Engineer: The target is ferric uptake regulation protein: MADNREAQLDIAQRRCEARGLRLTPQRRQVMALLLGHEAPVSAYDLLDELQREHQPGAKPPTIYRALDFLVSAGLAHRLASTNRYLACDHLACDHGHEAGTLFLVCDECGVVREAPMDSPLRRQLNRSLDREGFHADAQPLEMHGRCDRCG

The starting nanobody, numbered sequentially along its chain, is: QVQLVESGGGLVQAGGSLRLSCAASGLTRPIDNWGWFRQAPGKEREFVAAINNDGSTNYADSVKGRFTISRDNSKNTQYLQMNSLKPEDTAVYYCAAWVFGSSGGGGLQEYWGQGTQVTVSS

Here is the predicted structure of the unmutated complex.
């Protein structure tokens, strides 16, 4: 488990370097904390952990800016409905998390899984939205339900 | 253009109470997170309290149990109830607000008020 986290952090570091982005020590620390959570976590829970484990003087803007970076870098996702964060499931993949990503949220156990939306399905969705005169933002879609484990 | 205006500061005796307010105007989107910071003369600005859009809060250790942050989304306003005030609480108090972008990150907007003076006499 600890070895897997370090491997994921090394992947994140290399991914940032390849894109000309800087995964500073603070950003890496926040990424490490985020990887320790299986369910989406609030910025304030992460801030408490950061204060305890690395930076006793960290403040809310510290965590907000780090999380904003991680999301923009494709290393983390923000669930808009709850303003909570999770590490990207696909750190080893380089295909990004553009429009067309689905978040599958289990309302029973809180597990969140990301899934791609195939191009034909995305196009059909866009046609339906166009018929309604609506232009969706590029944010991932959140689909709430129950996972197989919860039934 | 977004503007934050603080009110409610003033002079108070040690042990007293004050309630600060901060209202936002010029919004195109709701405030996601609110916060209060303070700066005493000769010191760096320090964190006091923050409140998330789900109502969860975070406080500096020095104010826990004495200060309560709250928000009223219908009025685009946050509040800081300050009880059991001490001379060490004397500072200019700044309202802060954060709005997250509609895209996948990189759209964080940070806003600050001009500050309101709180003076606690011994």
């Amino acid at each position: 488990m600890a070895d897997n986290r370090e491997a994921q952090l090394d992947i994140a570091q290399r991914r940032c370097e390849a894109r000309g982005l800087r995964l500073t020590p603070q950003r890496r620390q926040v990424m490490a904390l985020l990887l320790g959570h299986e369910a989406p976590v609030s910025a304030y829970d992460l801030l408490d952990e950061l204060q305890r484990e690395h930076q006793p003087g960290a403040k809310p803007p510290t965590i907000y800016r780090a999380l904003d970076f991680l999301v923009s870098a494709g290393l983390a996702h923000r669930l808009a409905s709850t303003n909570r964060y999770l590490a990207c499931d696909h750190l080893a993949c380089d295909h990004g998390h553009e429009a067309g990503t689905l978040f599958l949220v289990c309302d029973e156990c809180g597990v969140v899984r990301e899934a791609p939306m195939d191009s034909p399905l995305r196009r059909q969705l866009n046609r339906s939205l166009d018929r309604e005169g609506f232009h969706a933002d590029a944010q991932p879609l959140e689909m709430h339900g129950r996972c197989d484990r919860c039934g | 253009q977004v503007q934050l205006v603080e009110s409610g500061g003033g002079l108070v005796q040690a042990g007293g109470s004050l309630r600060l307010s901060c209202a936002a105007s010029g919004l195109t989107r709701p405030i996601d997170n609110w916060g209060w910071f303070r700066q005493a003369p000769g010191k760096e600005r320090e964190f006091v309290a923050a409140i998330n859009n789900d109502g969860s809060t975070n406080y500096a250790d020095s104010v826990k149990g004495r200060f309560t942050i709250s928000r009223d989304n219908s009025k685009n306003t946050q509040y800081l109830q300050m009880n059991s005030l001490k001379p060490e609480d004397t500072a200019v108090y700044y309202c802060a607000a954060w709005v997250f972008g509609s895209s996948g990150g990189g759209g964080l907007q940070e806003y600050w008020g001009q500050g309101t003076q709180v003076t606690v006499s011994s």

Analyst: All structures and outcomes here are a model's predictions, plausible but unverified by measurement.

Engineer: Is binding preserved, improved or reduced following N53H, D54L and G101Y?

Analyst: Reduced, by prediction, so the starting design remains the baseline. In CDR2, His53 gains packing against target Asn83, but Leu54 cannot keep the aspartate's salt bridge to target Arg84. In CDR3, Tyr101 loses the glycine's backbone hydrogen bond to target Arg78. Those polar losses may outweigh the new packing, though no single substitution can be blamed.

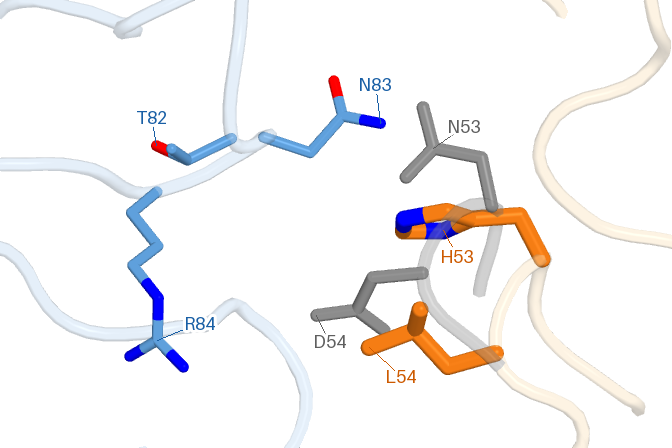
N53H and D54L near target Thr82, Asn83 and Arg84, with old side chains gray, new ones orange and target residues blue. The close-ups each come from a single predicted structure, whose polar contacts are dashed; some don't hold up in repeat predictions, and the text doesn't count them.

Engineer: Does G104A cost us anything in binding?

Analyst: No predicted cost, but no gain, so the baseline stays. Gly104 in CDR3 only grazes target Val71 and Ser72, and alanine finds no lasting contact. Binder Phe100 leaves target Asn83, apparently harmlessly.

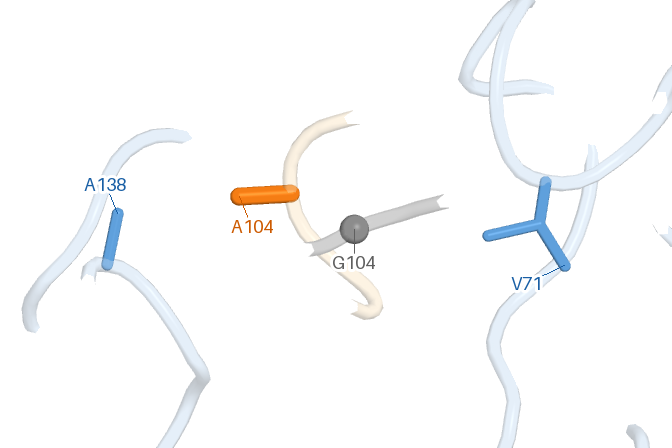
G104A with target Val71 and Ala138.

Engineer: I need a binder at least as good as the baseline. Does G105S clear that bar?

Analyst: Yes, it is predicted to match, though it isn't carried forward. Gly105 in CDR3 brushes target Asp68, Val71 and Ser72, while serine brushes only Ser72. Neither seems to contribute much.

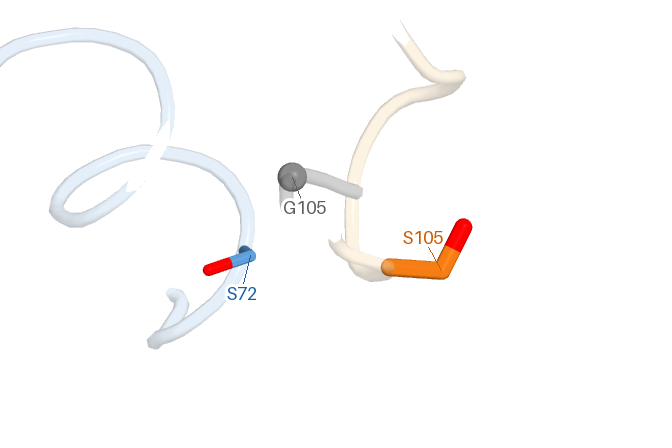
G105S beside target Ser72, with the old binder laid onto the new pose.

Engineer: Could S56T, G106L and L108F give a tighter hold?

Analyst: No, the predicted hold is far looser. In the baseline, CDR3's Leu108 nestles against Tyr64, Arg65 and Asp68 on a target helix, and binder Gly106 hydrogen-bonds to that aspartate through its backbone. Ser56 in CDR2 merely skims target Tyr44. Bulkier CDR3 residues may crowd the helix, but the variant has no reliable pose to show this.

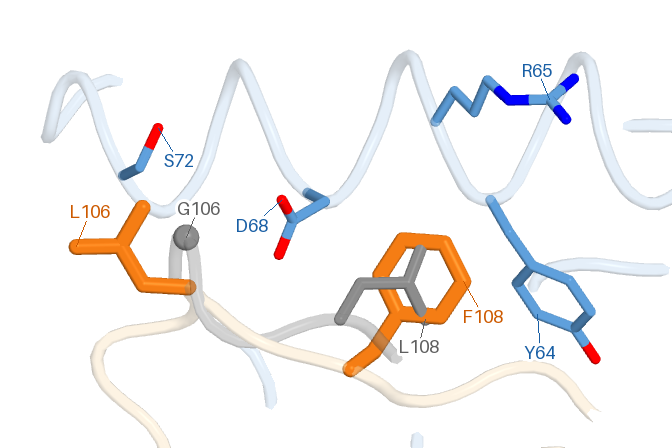
L108F and G106L with target Tyr64, Arg65, Asp68 and Ser72.

Engineer: Predict the consequence of S56R for target engagement.

Analyst: Probably no change in modelled engagement, so serine stays. The arginine rests against target Tyr44 and forms salt bridges with target Asp45 and Asp48. However, binder Asp54 loses its bridge to target Arg84, and binder Phe100 and Leu108 lose some packing. The gains and losses may cancel.

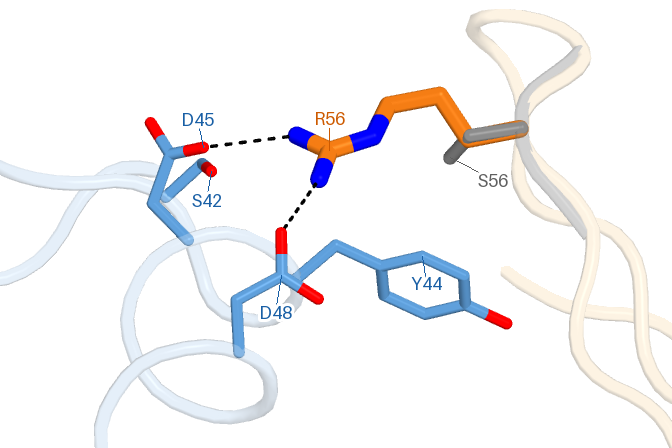
S56R with target Tyr44, Asp45 and Asp48, the old binder laid onto the new pose.

Engineer: Do T57S, G105E and L108H preserve, improve or reduce binding?

Analyst: They greatly reduce predicted binding, and the variant cannot be placed with confidence. Binder Thr57 and Gly105 hardly touch the target in the baseline. Polar histidine may be a poor substitute for binder Leu108, and glutamate could repel target Asp68, but this step cannot separate those effects.

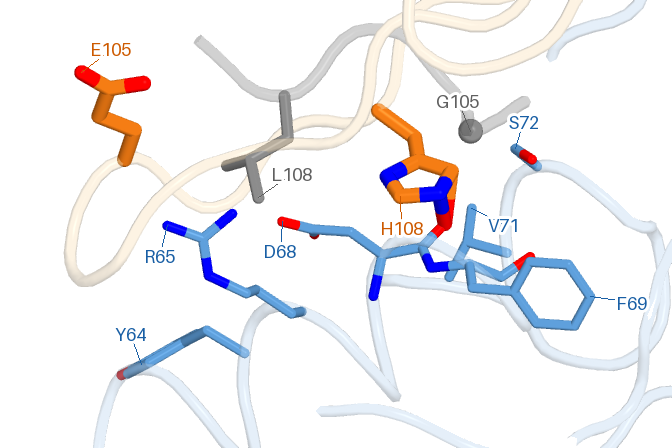
L108H and G105E with target Tyr64, Arg65, Asp68, Val71 and Ser72.

Engineer: Do N33L, G105S and G107R cost us anything?

Analyst: No, they gain predicted binding, and all three enter the baseline. In CDR1, Asn33 packs and hydrogen-bonds with target Tyr64. Leucine gives up the bond but covers target Pro60, Pro61 and Tyr64, a largely nonpolar patch. In CDR3, Gly107 scarcely reaches target Asp68, whereas arginine forms a salt bridge with it and lies against target Ser72.

The pose also shifts: binder Asp32 gains a salt bridge to target Arg78, while binder Asp54 loses its own. G105S alone is neutral, which points toward the other two substitutions without isolating either.

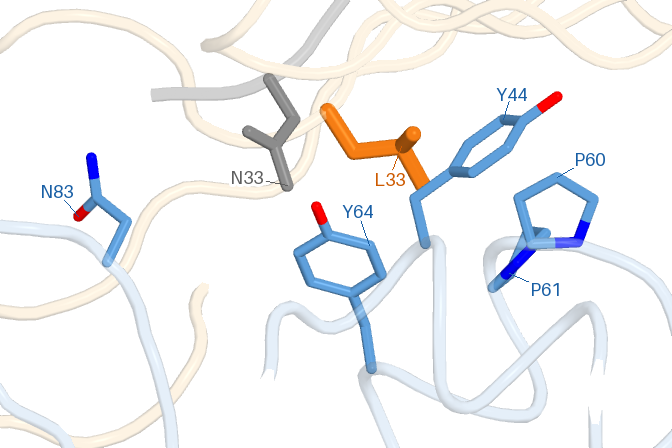
N33L with target Tyr44, Pro60, Pro61, Tyr64 and Asn83.

Engineer: Is a variant with D32S, G106F and L108P at least as good as this baseline?

Analyst: No, it is predicted to fall far short, with no dependable pose. Serine removes the charge that pairs with target Arg78, and phenylalanine adds bulk near target Asp68. Binder Leu108 both packs on the helix and bonds to that aspartate through its backbone, and proline could disrupt both roles. Any of these might contribute.

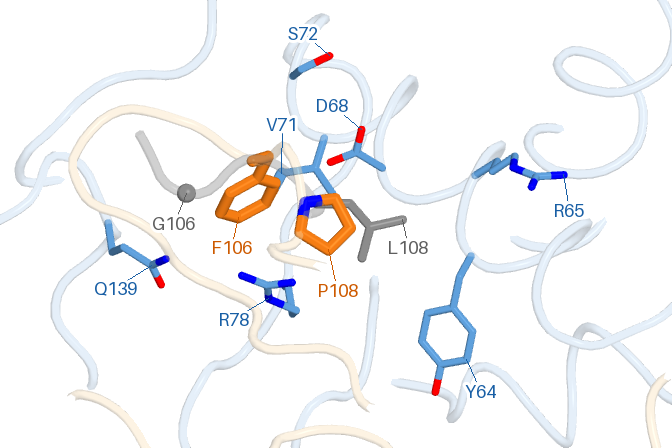
G106F and L108P with target Tyr64, Arg65, Asp68 and Arg78.

Engineer: Could W98Y tighten the hold?

Analyst: No, the computed hold stays similar, and the baseline keeps tryptophan. Either ring at this CDR3 position sits against target Pro61, so the smaller aromatic appears sufficient.

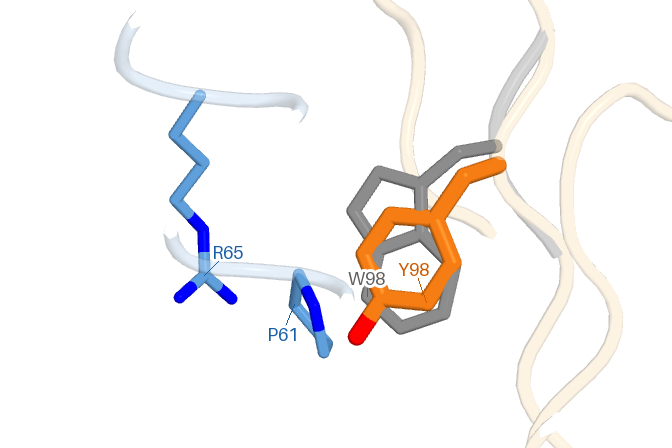
W98Y with target Pro61 and Arg65.

Engineer: What do you predict F100L does to engagement?

Analyst: Stronger engagement is expected, and it joins the baseline. Phe100 in CDR3 contacts target Tyr64, Arg78 and Tyr85; leucine keeps the first two and trades Tyr85 for Asn83. The backbones of binder Gly101 and Ser103 now hydrogen-bond to target Arg78. That arginine loses its bridge to binder Asp32, but is also spared the nearby positive charge of binder Arg29. The smaller side chain may let the loop settle around it.

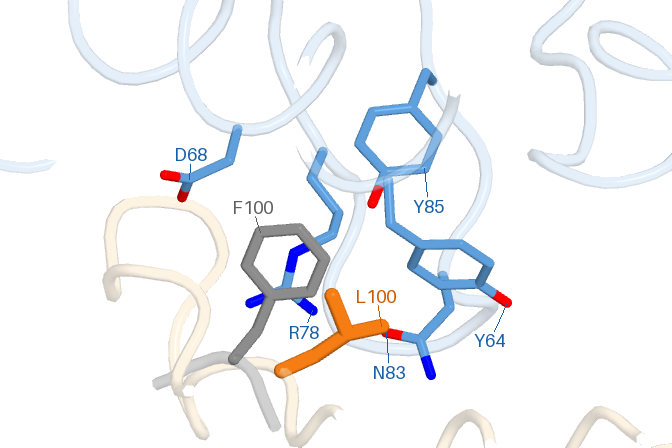
F100L with target Tyr64, Arg78, Asn83 and Tyr85.

Engineer: Is binding preserved, improved or reduced following R107Y?

Analyst: Sharply reduced in the prediction. Tyrosine makes a backbone hydrogen bond to target Asp68, but the arginine's salt bridge there and its packing on target Ser72 disappear. Binder Arg29 also comes close to target Arg78 again. This suggests that a positive charge facing target Asp68 matters.

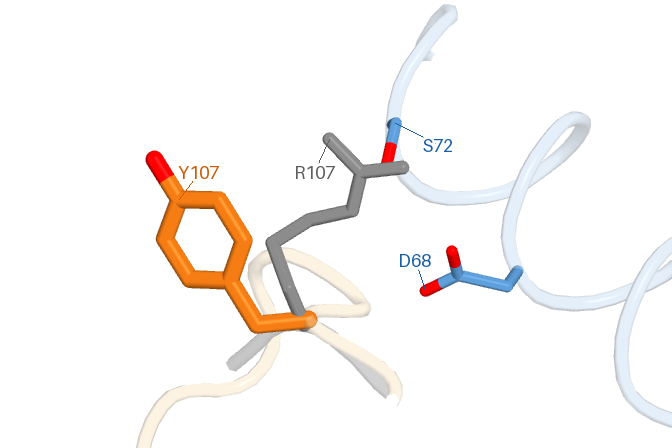
R107Y with target Asp68 and Ser72.

Engineer: Is there a cost to A50L, S102E and S103Q?

Analyst: Yes, much of the predicted binding is lost, and no convincing pose emerges. In the baseline, CDR2's Ala50 sits against target Pro60, where leucine may not fit. Binder Ser103 hydrogen-bonds to target Arg78 and Gln139, which a longer side chain could upset, while binder Ser102 only grazes target Ala80. The cause remains unresolved.

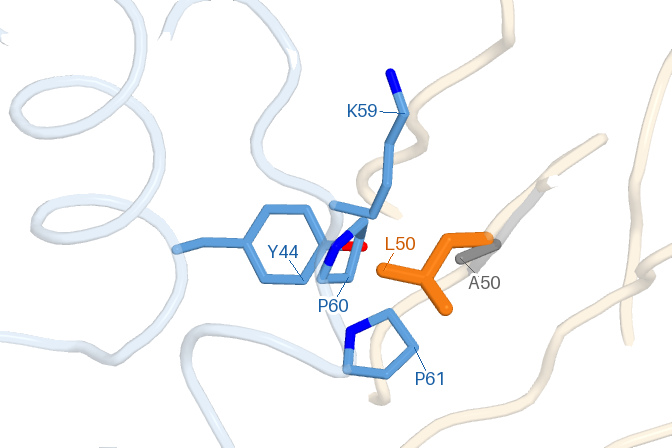
A50L with target Tyr44, Lys59, Pro60 and Pro61, the variant laid onto the earlier pose.

Engineer: Does a variant with D32F, S103V and L108Q meet the baseline's standard?

Analyst: No, it falls far below in the prediction, and its placement is uncertain. Glutamine puts a polar amide where binder Leu108 packs, and valine removes binder Ser103's hydroxyl beside target Gln139. Binder Asp32 makes only glancing contact in this baseline, but its replacement could matter too.

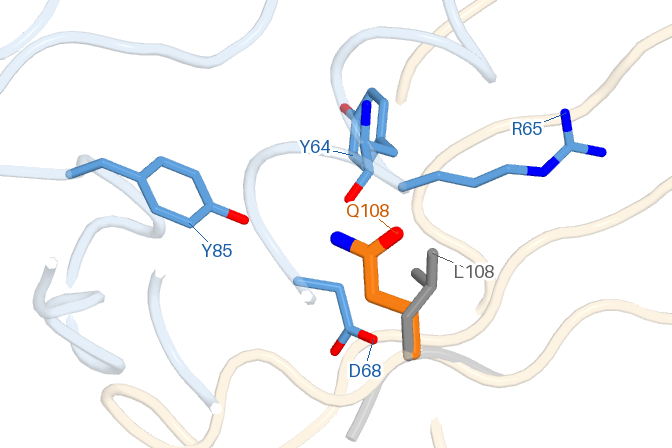
L108Q with target Tyr64, Arg65, Asp68 and Tyr85, the variant laid onto the earlier pose.

Engineer: Could N52T give a tighter hold?

Analyst: No, the modelled hold stays similar, so asparagine remains. Asn52 in CDR2 rests against target Tyr44, while threonine only skims target Tyr44 and Tyr64. That packing appears dispensable.

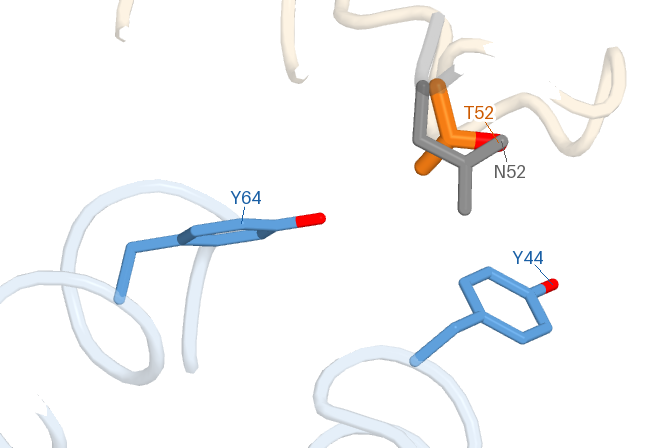
N52T with target Tyr44 and Tyr64.

Engineer: Predict the consequence of L108G for engagement.

Analyst: Much weaker engagement is expected. Glycine keeps the backbone hydrogen bond to target Asp68 but loses the packing on target Tyr64, Arg65 and Asp68. Binder Ser103 also lets go of target Arg78, although binder Asp32 regains its bridge there. This step isolates the leucine and suggests its side chain anchors CDR3, consistent with every combination that replaces it.

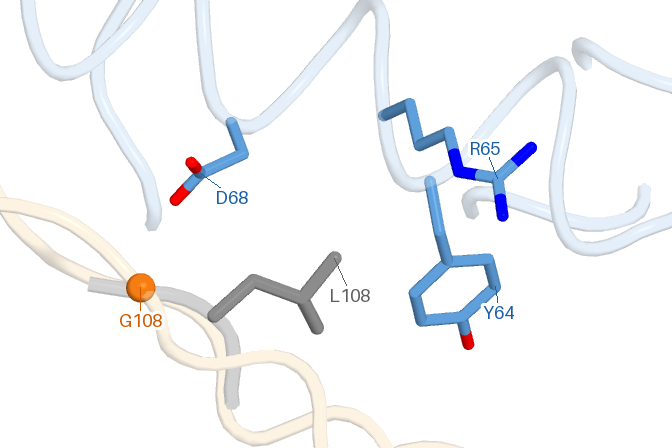
L108G with target Tyr64, Arg65 and Asp68.

Engineer: Is binding preserved, improved or reduced following D32P?

Analyst: Predicted binding is greatly reduced, with no trustworthy pose. Binder Asp32 only brushes target Tyr64 and Asn83, so its contacts don't explain the loss. Proline may distort CDR1 beside Leu33, or the aspartate itself may help shape that loop.

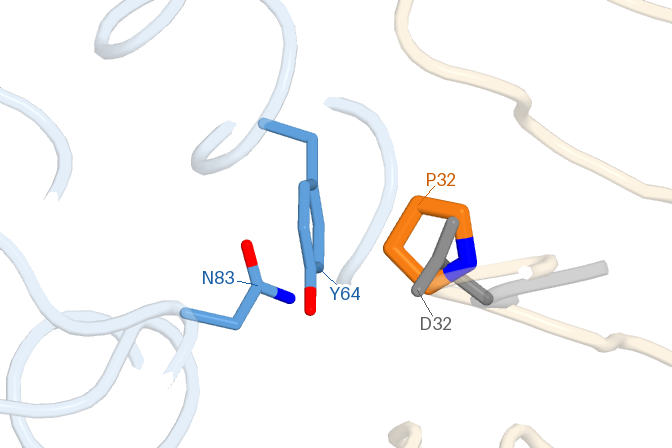
D32P with target Tyr64 and Asn83.

Engineer: Which design is best overall?

Analyst: The one carrying N33L, F100L, G105S and G107R. It is predicted to bind far better than the start, with moderate confidence in its interface. Its sequence is: QVQLVESGGGLVQAGGSLRLSCAASGLTRPIDLWGWFRQAPGKEREFVAAINNDGSTNYADSVKGRFTISRDNSKNTQYLQMNSLKPEDTAVYYCAAWVLGSSGSGRLQEYWGQGTQVTVSS

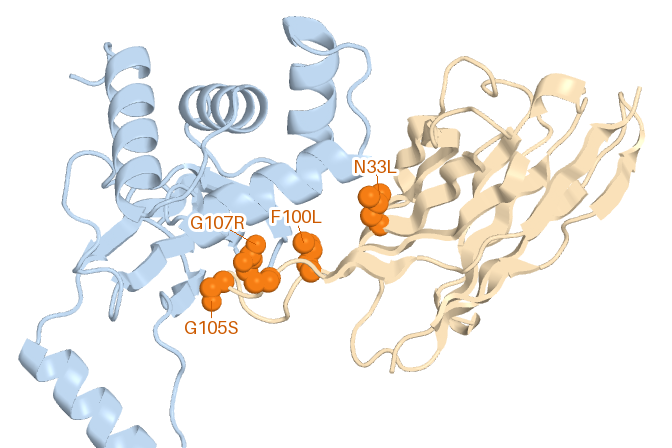
The final complex, target pale blue and binder pale orange, with side chains that differ from the start as orange spheres.

Engineer: What does this target want from a binder?

Analyst: The predictions favor nonpolar cover for target Pro60, Pro61 and Tyr64, supplied by binder Leu33, framework Phe37 and Phe47, and tryptophan or tyrosine at 98. In CDR3, they favor leucine at 108 against the helix, arginine at 107 facing target Asp68, and leucine over phenylalanine at 100. Binder Gly101 and Ser103 offer backbone hydrogen bonds to target Arg78, and binder Glu110 pairs with target Arg65.

Binder positions 52, 56, 104 and 105 tolerate some change without predicted gain. The clearest things to avoid are stripping the side chain from 108, losing the charge at 107 and placing proline at 32. Extra bulk at 50, 103 or 106 also looks unfavorable, though that evidence comes only from combined substitutions.